A nanobody against heat shock protein Hsp20 from Lewinellaceae

Target sequence: MRHHKHRGEGRHHRGPGRRHRGHGRPPHGPRRPKHNVPVNILETETGFEARVFCIGFTKENVKINIVDDMLYISGTRTPVDEYPDFLLQEYPIKSFERWFQLSEKVDQQAVTAAFEDGVLVITAPKVAGAVRPEREITIE

Starting nanobody: QVQLVESGGGLVQAEGSLRLSCLVSGDVDDLIIMGWYRQAPGKQREFVARITFLDTTAYADSVRGRFTISKDNSKKTLYLQMGSLQPEDTAVYYCRLEDGREYWGQGTQVTVSS

In silico complex, binder last:
Amino acid sequence: MRHHKHRGEGRHHRGPGRRHRGHGRPPHGPRRPKHNVPVNILETETGFEARVFCIGFTKENVKINIVDDMLYISGTRTPVDEYPDFLLQEYPIKSFERWFQLSEKVDQQAVTAAFEDGVLVITAPKVAGAVRPEREITIE
Amino acid sequence: QVQLVESGGGLVQAEGSLRLSCLVSGDVDDLIIMGWYRQAPGKQREFVARITFLDTTAYADSVRGRFTISKDNSKKTLYLQMGSLQPEDTAVYYCRLEDGREYWGQGTQVTVSS
Repeated sequence: MRHHKHRGEGRHHRGPGRRHRGHGRPPHGPRRPKHNVPVNILETETGFEARVFCIGFTKENVKINIVDDMLYISGTRTPVDEYPDFLLQEYPIKSFERWFQLSEKVDQQAVTAAFEDGVLVITAPKVAGAVRPEREITIE
Repeated sequence: QVQLVESGGGLVQAEGSLRLSCLVSGDVDDLIIMGWYRQAPGKQREFVARITFLDTTAYADSVRGRFTISKDNSKKTLYLQMGSLQPEDTAVYYCRLEDGREYWGQGTQVTVSS
């Protein structure tokens, strides 16, 4: 149990990874646990696209659900009795969940998804009336 | 055939406590998202609490700090521990399961007297 060198004596940081605390938090909310895979979301003229980076999952063990106005994404890892002794493990072998509030502009019945190369791509089109027409205003 | 059956409702005095249960039966493998909703007479049904696959919880502002949602996956049972009950909590409470399809129970009445 050596104090400053490694996982051993003198260490007091055996708590969870990140804590959700006030003024030190990122502008986009609390930091996520590392097992909750990263997500990129963009808005386009006609909708929204989310990319969920979930390498190691298959299409069959990833689910998408919509509950009220929440888009919920989950992935399941089957527990195993024995894991390898990793020399380094930065990617946890664990289930994940992510959720996002859907804009009122989203046509929830038209949400689709595709899974390719460990990335789940979710497309959430806007309802037709949410696309703003451009119009030149005549000044008299 | 998936069924949700609520129990544990009843009449209780203000500041009292009650524990609701919701038993899930039938062919369901995962309890992805479960929640409690309530409907008072003449009002729309409103969200109360939700618990996710990985046990993340959410609460309506009106019940935060007083109610606790939990589940027991081995018993396929959802719970709502309700404390510091007020007359405004009087409603029919419904259990909901979302697992690719939406399932609702028939509801259990909670009445809080002043």

The site lay mainly on the target's strands, with nonpolar and aromatic residues (Val67, Met70, Tyr72, Phe96, Trp99) among polar ones (Asn65, Ser74, Thr76, Ser95) and charged ones (Lys63, Asp68, Glu97). Numbering is sequential along each chain, not by an antibody scheme. All structures and outcomes were computed, and none was measured. Each mutant was made from, and compared with, the best design so far, called the baseline.

1. The first mutant changed leucine 31 to histidine in CDR1 and leucine 54 to methionine in CDR2. Leu31 had no stable contact, while Leu54 lay against target Ser95, Phe96 and Glu97. Predicted binding was superior, and both changes were kept. His31 reached target Lys63 and Gly75 and hydrogen-bonded to Ser74 and Thr76, while Met54 retained the packing but lost a backbone hydrogen bond to Glu97. Either change could have been responsible.

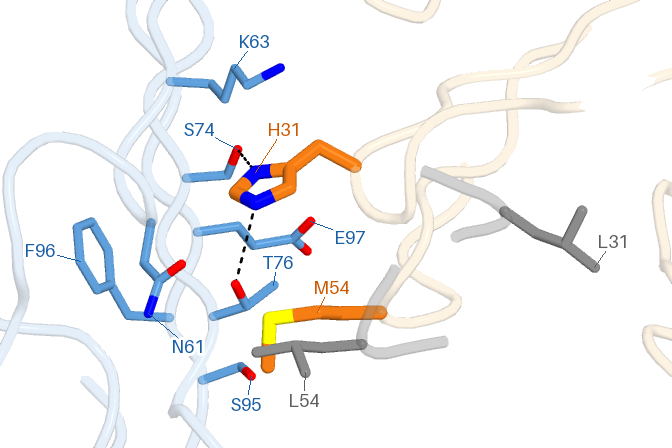
Leucine 31 to histidine and leucine 54 to methionine near target Ser74, Thr76 and Phe96, with old side chains gray, new ones orange and target residues blue. These views use one predicted model apiece and draw its polar contacts as dashes; some don't hold up in repeat predictions, and the text doesn't count them.

2. In CDR2, phenylalanine 53 was changed to valine and threonine 56 to asparagine. Phe53 had touched target Tyr72, Ser74, Thr76 and Ser95; Thr56 had hydrogen-bonded to Glu97 and touched Trp99. The predicted consequence was a large loss, and the baseline stood. No reliable complex emerged, so losing the ring's broad packing is only a possible explanation.

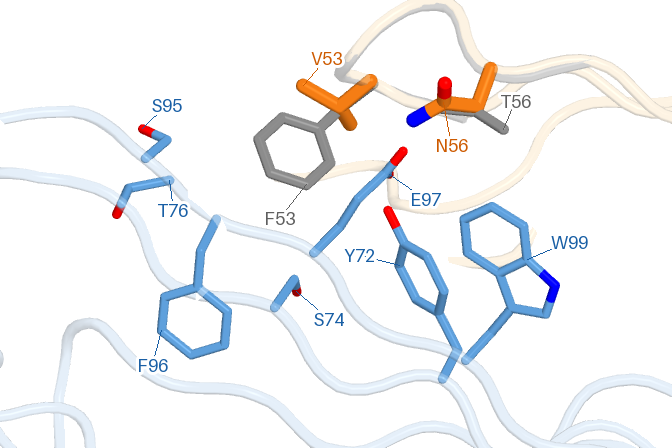
Phenylalanine 53 to valine and threonine 56 to asparagine, overlaid on the earlier pose, near target Tyr72, Glu97 and Trp99.

3. In CDR3, glycine 100 was changed to glutamate and glutamate 102 to serine. Gly100 had grazed target Asn65 and Glu136, and Glu102 had sat near the like-charged Glu134. This mutant was predicted to bind worse and was dropped. Neither new residue made a lasting contact. Removing one repulsion may have been outweighed by a new charge near target Glu136, or by lost glycine flexibility.

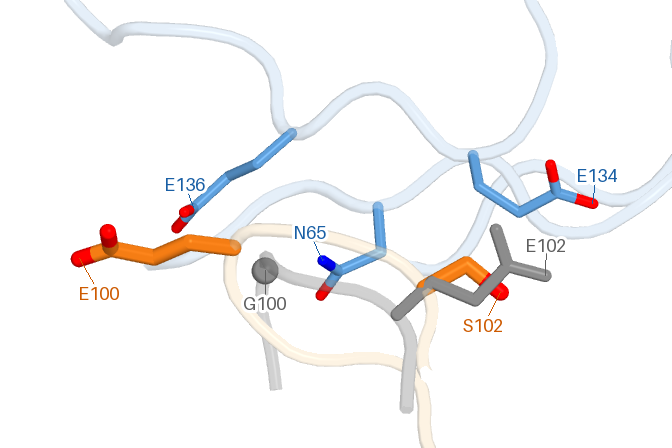
Glycine 100 to glutamate and glutamate 102 to serine, with target Asn65, Glu134 and Glu136.

4. Glutamate 98 in CDR3, which had rested against target Val67 and Glu134, was changed to tryptophan. The change produced tighter predicted binding and entered the baseline. Trp98 kept only the Val67 contact. An aromatic ring probably suited that nonpolar neighbour better than a carboxylate did, and it also removed a charge from beside target Glu134.

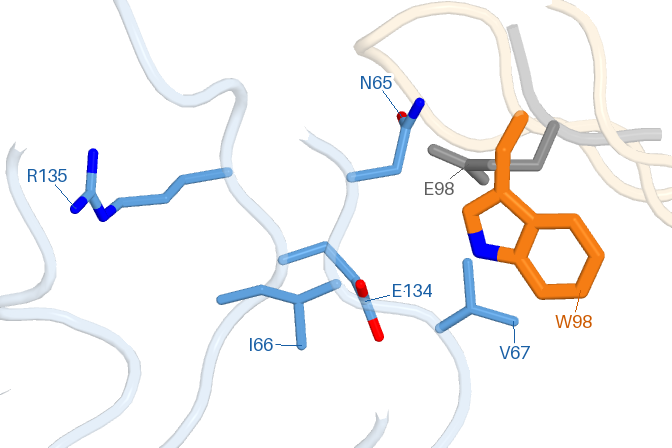
Glutamate 98 to tryptophan, with target Asn65, Val67 and Glu134.

5. Aspartate 29 was changed to serine in CDR1 and alanine 58 to lysine in CDR2. Asp29 had formed a salt bridge with target Lys63, whereas Ala58 had no regular partner. The predicted effect was positive, and both were retained. Ser29 only brushed Lys63 and Lys58 made no steady contact, so neither explained the gain directly. Elsewhere, the binder's Arg50 met target Trp99, and its Trp98 gained Asn65 and a hydrogen bond to the Ile66 backbone.

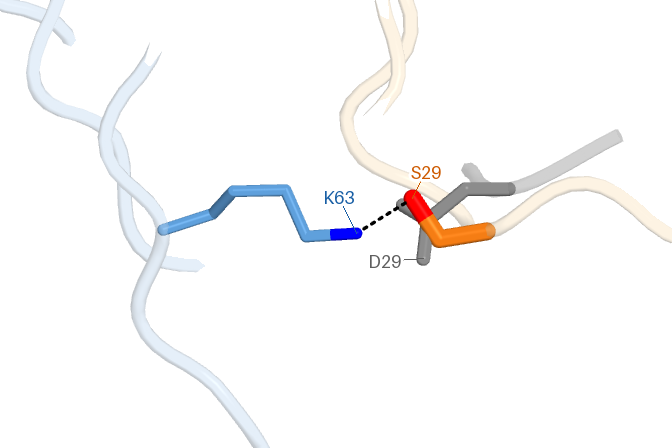
Aspartate 29 to serine, with target Lys63.

6. This mutant returned methionine 54 to leucine and tryptophan 98 to glutamate. Met54 had covered target Ser95, Phe96 and Glu97, and Trp98 had engaged Asn65, Ile66 and Val67. Predicted binding was far inferior, so the baseline remained. Leu54 touched the same residues, but Glu98 held only Val67, consistent with the earlier advantage of tryptophan.

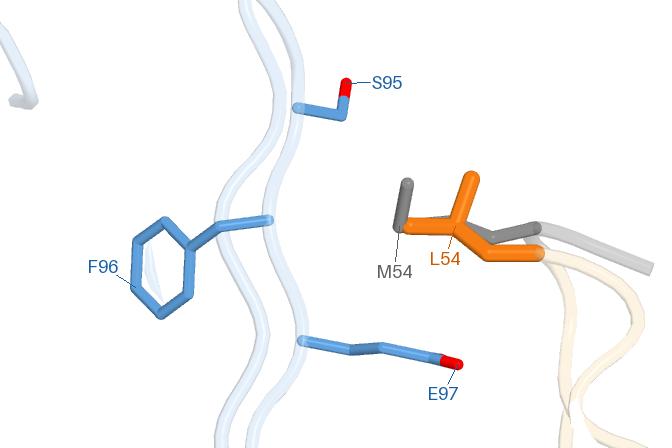
Methionine 54 to leucine, with target Ser95, Phe96 and Glu97.

7. From the same baseline contacts, methionine 54 was again changed to leucine, now alongside tryptophan 98 to phenylalanine. Another large loss was predicted, and the mutant was discarded. Phe98 still lay on target Asn65 and Val67 but could not donate the hydrogen bond to Ile66. Branched leucine may also have fitted less well than flexible methionine, despite having the same partners.

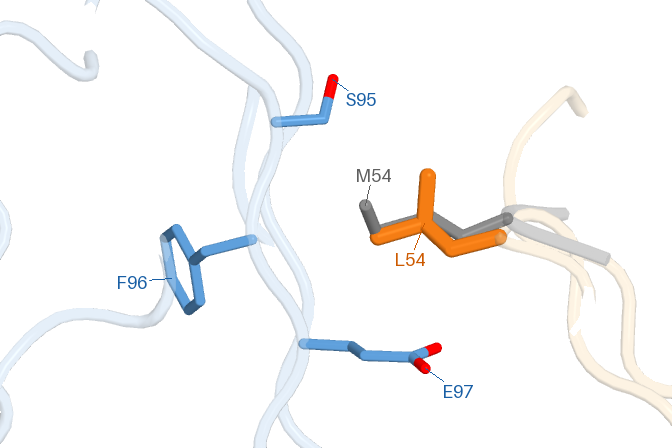
Methionine 54 to leucine beside target Ser95, Phe96 and Glu97.

8. In CDR2, arginine 50 was changed to methionine and phenylalanine 53 to tyrosine. Arg50 had leaned on target Trp99, and Phe53 on Tyr72, Ser74, Thr76 and Ser95. Binding was expected to be much worse, and neither change was kept. Met50 touched target Met70 instead of Trp99, and Tyr53 retained only Tyr72 and Ser74. Either loss of packing could have contributed.

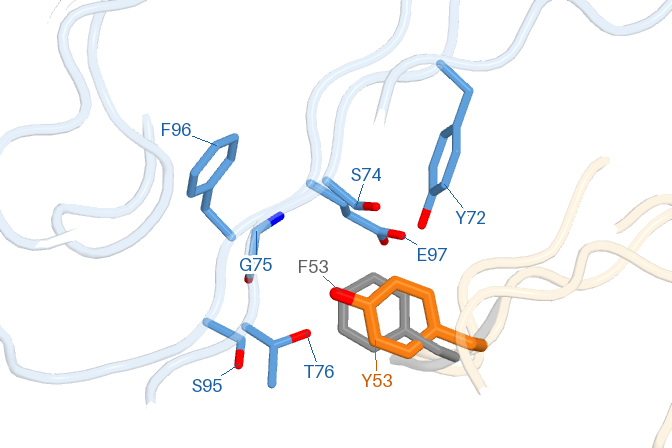
Phenylalanine 53 to tyrosine, with target Tyr72, Ser74, Thr76 and Ser95.

9. This mutant combined histidine 31 to leucine, methionine 54 to phenylalanine and tryptophan 98 to glutamate. The old residues had engaged the target around Ser74, Phe96 and Val67, respectively. The result was far weaker predicted binding, and the baseline held. No dependable pose was found, so contacts offered no explanation, although the set included giving up the favourable tryptophan.

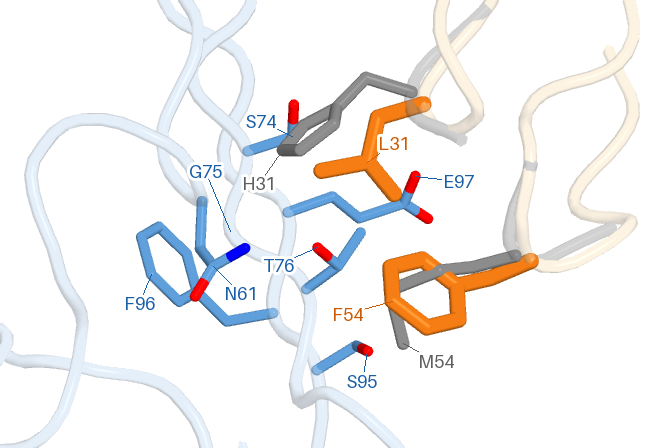
Histidine 31 to leucine and methionine 54 to phenylalanine, overlaid on the earlier pose, near target Ser74, Thr76 and Phe96.

10. Phenylalanine 53, which spanned target Tyr72, Ser74, Thr76 and Ser95, was changed to tyrosine on its own. The predicted effect was negative, and phenylalanine stayed. Tyr53 hydrogen-bonded to the target backbone at Gly75 and Phe96 but left Tyr72 and Ser95. The new bonds apparently did not repay the lost packing. The larger loss in mutant 8 suggested that Met50 had added a cost there.

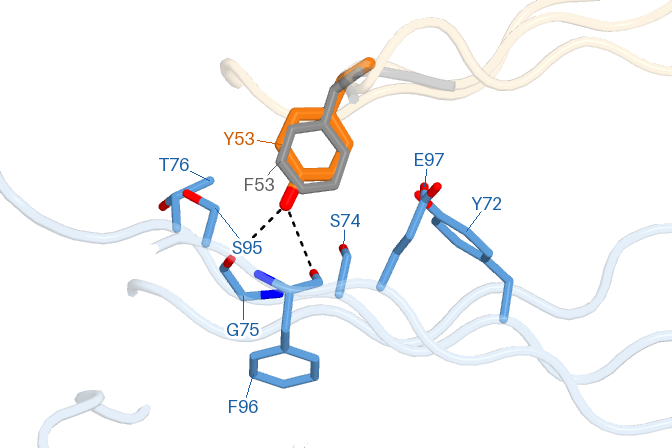
Phenylalanine 53 to tyrosine, with target Tyr72, Gly75, Ser95 and Phe96.

11. In CDR1, aspartate 30 was changed to glutamate and histidine 31 to leucine. Asp30 had skimmed target Thr76; His31 had touched Val62, Lys63 and Thr76 and hydrogen-bonded to Ser74. Predicted binding was indistinguishable from the baseline, which was retained. Glu30 stayed marginal and Leu31 disengaged, but the binder's Ile32 moved onto target Lys63 and Tyr72, perhaps compensating.

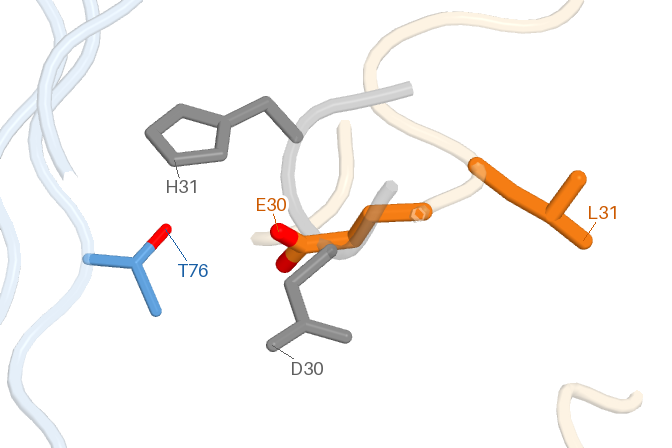
Aspartate 30 to glutamate and histidine 31 to leucine near target Thr76, with the old binder overlaid on the new pose.

12. Aspartate 30 was changed to alanine, threonine 52 to tyrosine and phenylalanine 53 to leucine. Asp30 was peripheral, but in CDR2 Thr52 had touched target Tyr72 and Trp99 and hydrogen-bonded to Glu97, next to the broadly packed Phe53. A large loss was predicted, and the mutant was set aside. Ala30 had no partner, Tyr52 lay on target Met70 and Tyr72 without the Glu97 bond, and Leu53 kept Thr76 while bonding through its backbone to Tyr72. The CDR2 changes were the likelier cause.

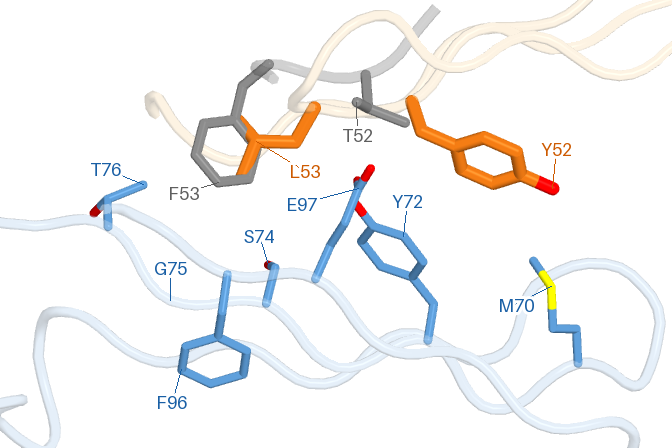
Threonine 52 to tyrosine and phenylalanine 53 to leucine, with target Met70, Tyr72, Thr76 and Glu97.

13. In CDR1, histidine 31 was changed to phenylalanine and isoleucine 33 to phenylalanine. His31 had bonded to target Ser74, and Ile33 had nestled against Asn65 and Tyr72. Binding was expected to be much worse, and the baseline was unchanged. The complex could not be modelled convincingly, leaving crowding by the two rings as a conjecture.

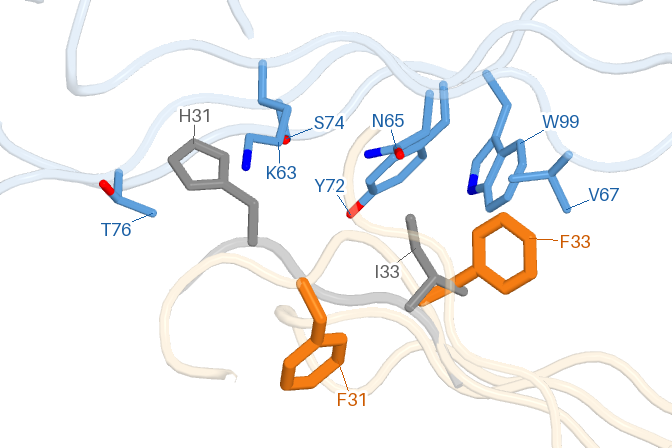
Histidine 31 to phenylalanine and isoleucine 33 to phenylalanine, overlaid on the earlier pose, near target Asn65, Tyr72 and Ser74.

14. Histidine 31 was changed to leucine and tryptophan 98 to tyrosine, replacing hydrogen-bond partners of target Ser74 and Ile66. Predicted binding was essentially unaltered, and the baseline stayed. Leu31 again disengaged as the binder's Ile32 moved in, and its Asp30 paired with target Lys63. Tyr98 covered Asn65 and Val67 without the Ile66 bond. That bond thus seemed dispensable, pointing to Leu54 as a likely liability in mutant 7.

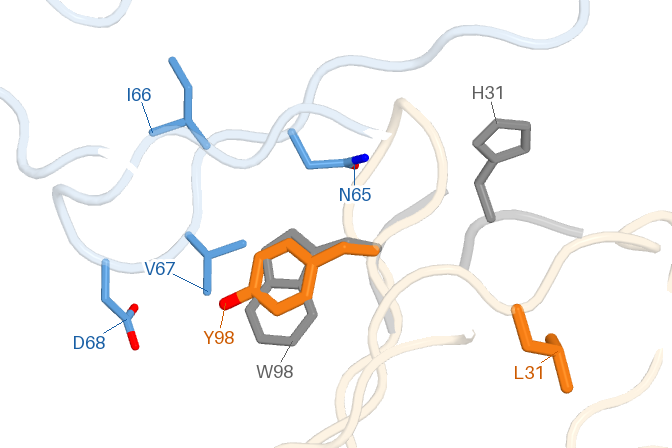
Histidine 31 to leucine and tryptophan 98 to tyrosine, with target Asn65, Ile66 and Val67 and the old binder overlaid on the new pose.

15. This mutant changed isoleucine 32 to tyrosine in CDR1, arginine 50 to tryptophan in CDR2 and aspartate 99 to leucine in CDR3. Ile32 had no stable partner, Arg50 had touched target Trp99, and Asp99 had formed a salt bridge with Lys63. The predicted effect was positive, and all three were adopted. Tyr32 and Leu99 made no lasting contact, while Trp50 spanned target Met70 and Trp99. Covering both nonpolar side chains plausibly helped, although this change was not isolated.

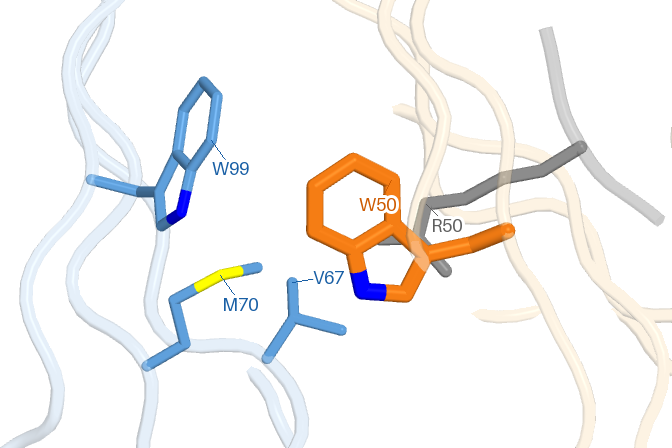
Arginine 50 to tryptophan, with target Val67, Met70 and Trp99.

Mutant 15 was the best overall, with a confidently modelled interface and far better predicted binding than the start.

Final nanobody: QVQLVESGGGLVQAEGSLRLSCLVSGDVSDHYIMGWYRQAPGKQREFVAWITFMDTTKYADSVRGRFTISKDNSKKTLYLQMGSLQPEDTAVYYCRLWLGREYWGQGTQVTVSS

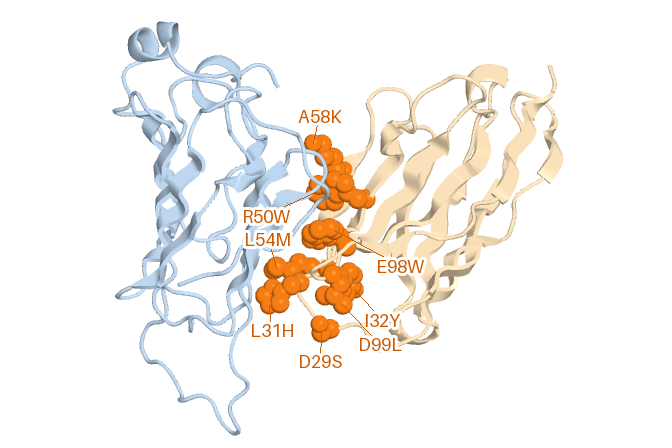
The final complex, with the target pale blue, the binder pale orange and side chains that differ from the start as orange spheres.

The predictions favoured broad nonpolar packing with a few polar anchors. The clearest preferences were a large aromatic at binder position 98, over target Asn65 and Val67, and phenylalanine at 53, against Tyr72, Ser74 and Thr76. With less direct evidence, they favoured the binder's Met54 on target Ser95 to Glu97, Trp50 across Met70 and Trp99, and Ile33 against Tyr72. The binder's Thr52 and Thr56 supplied hydrogen bonds to target Glu97, and its framework Tyr37 and CDR3 Arg96, both untested, held Asp68. The binder's His31 bonded to target Ser74 but appeared replaceable by leucine, and salt bridges to Lys63 seemed unnecessary. The predictions disfavoured glutamate at binder position 98 and tyrosine at 53 and, in combinations only, smaller residues at 53, leucine at 54, glutamate at 100 and added bulk at 33 or 52.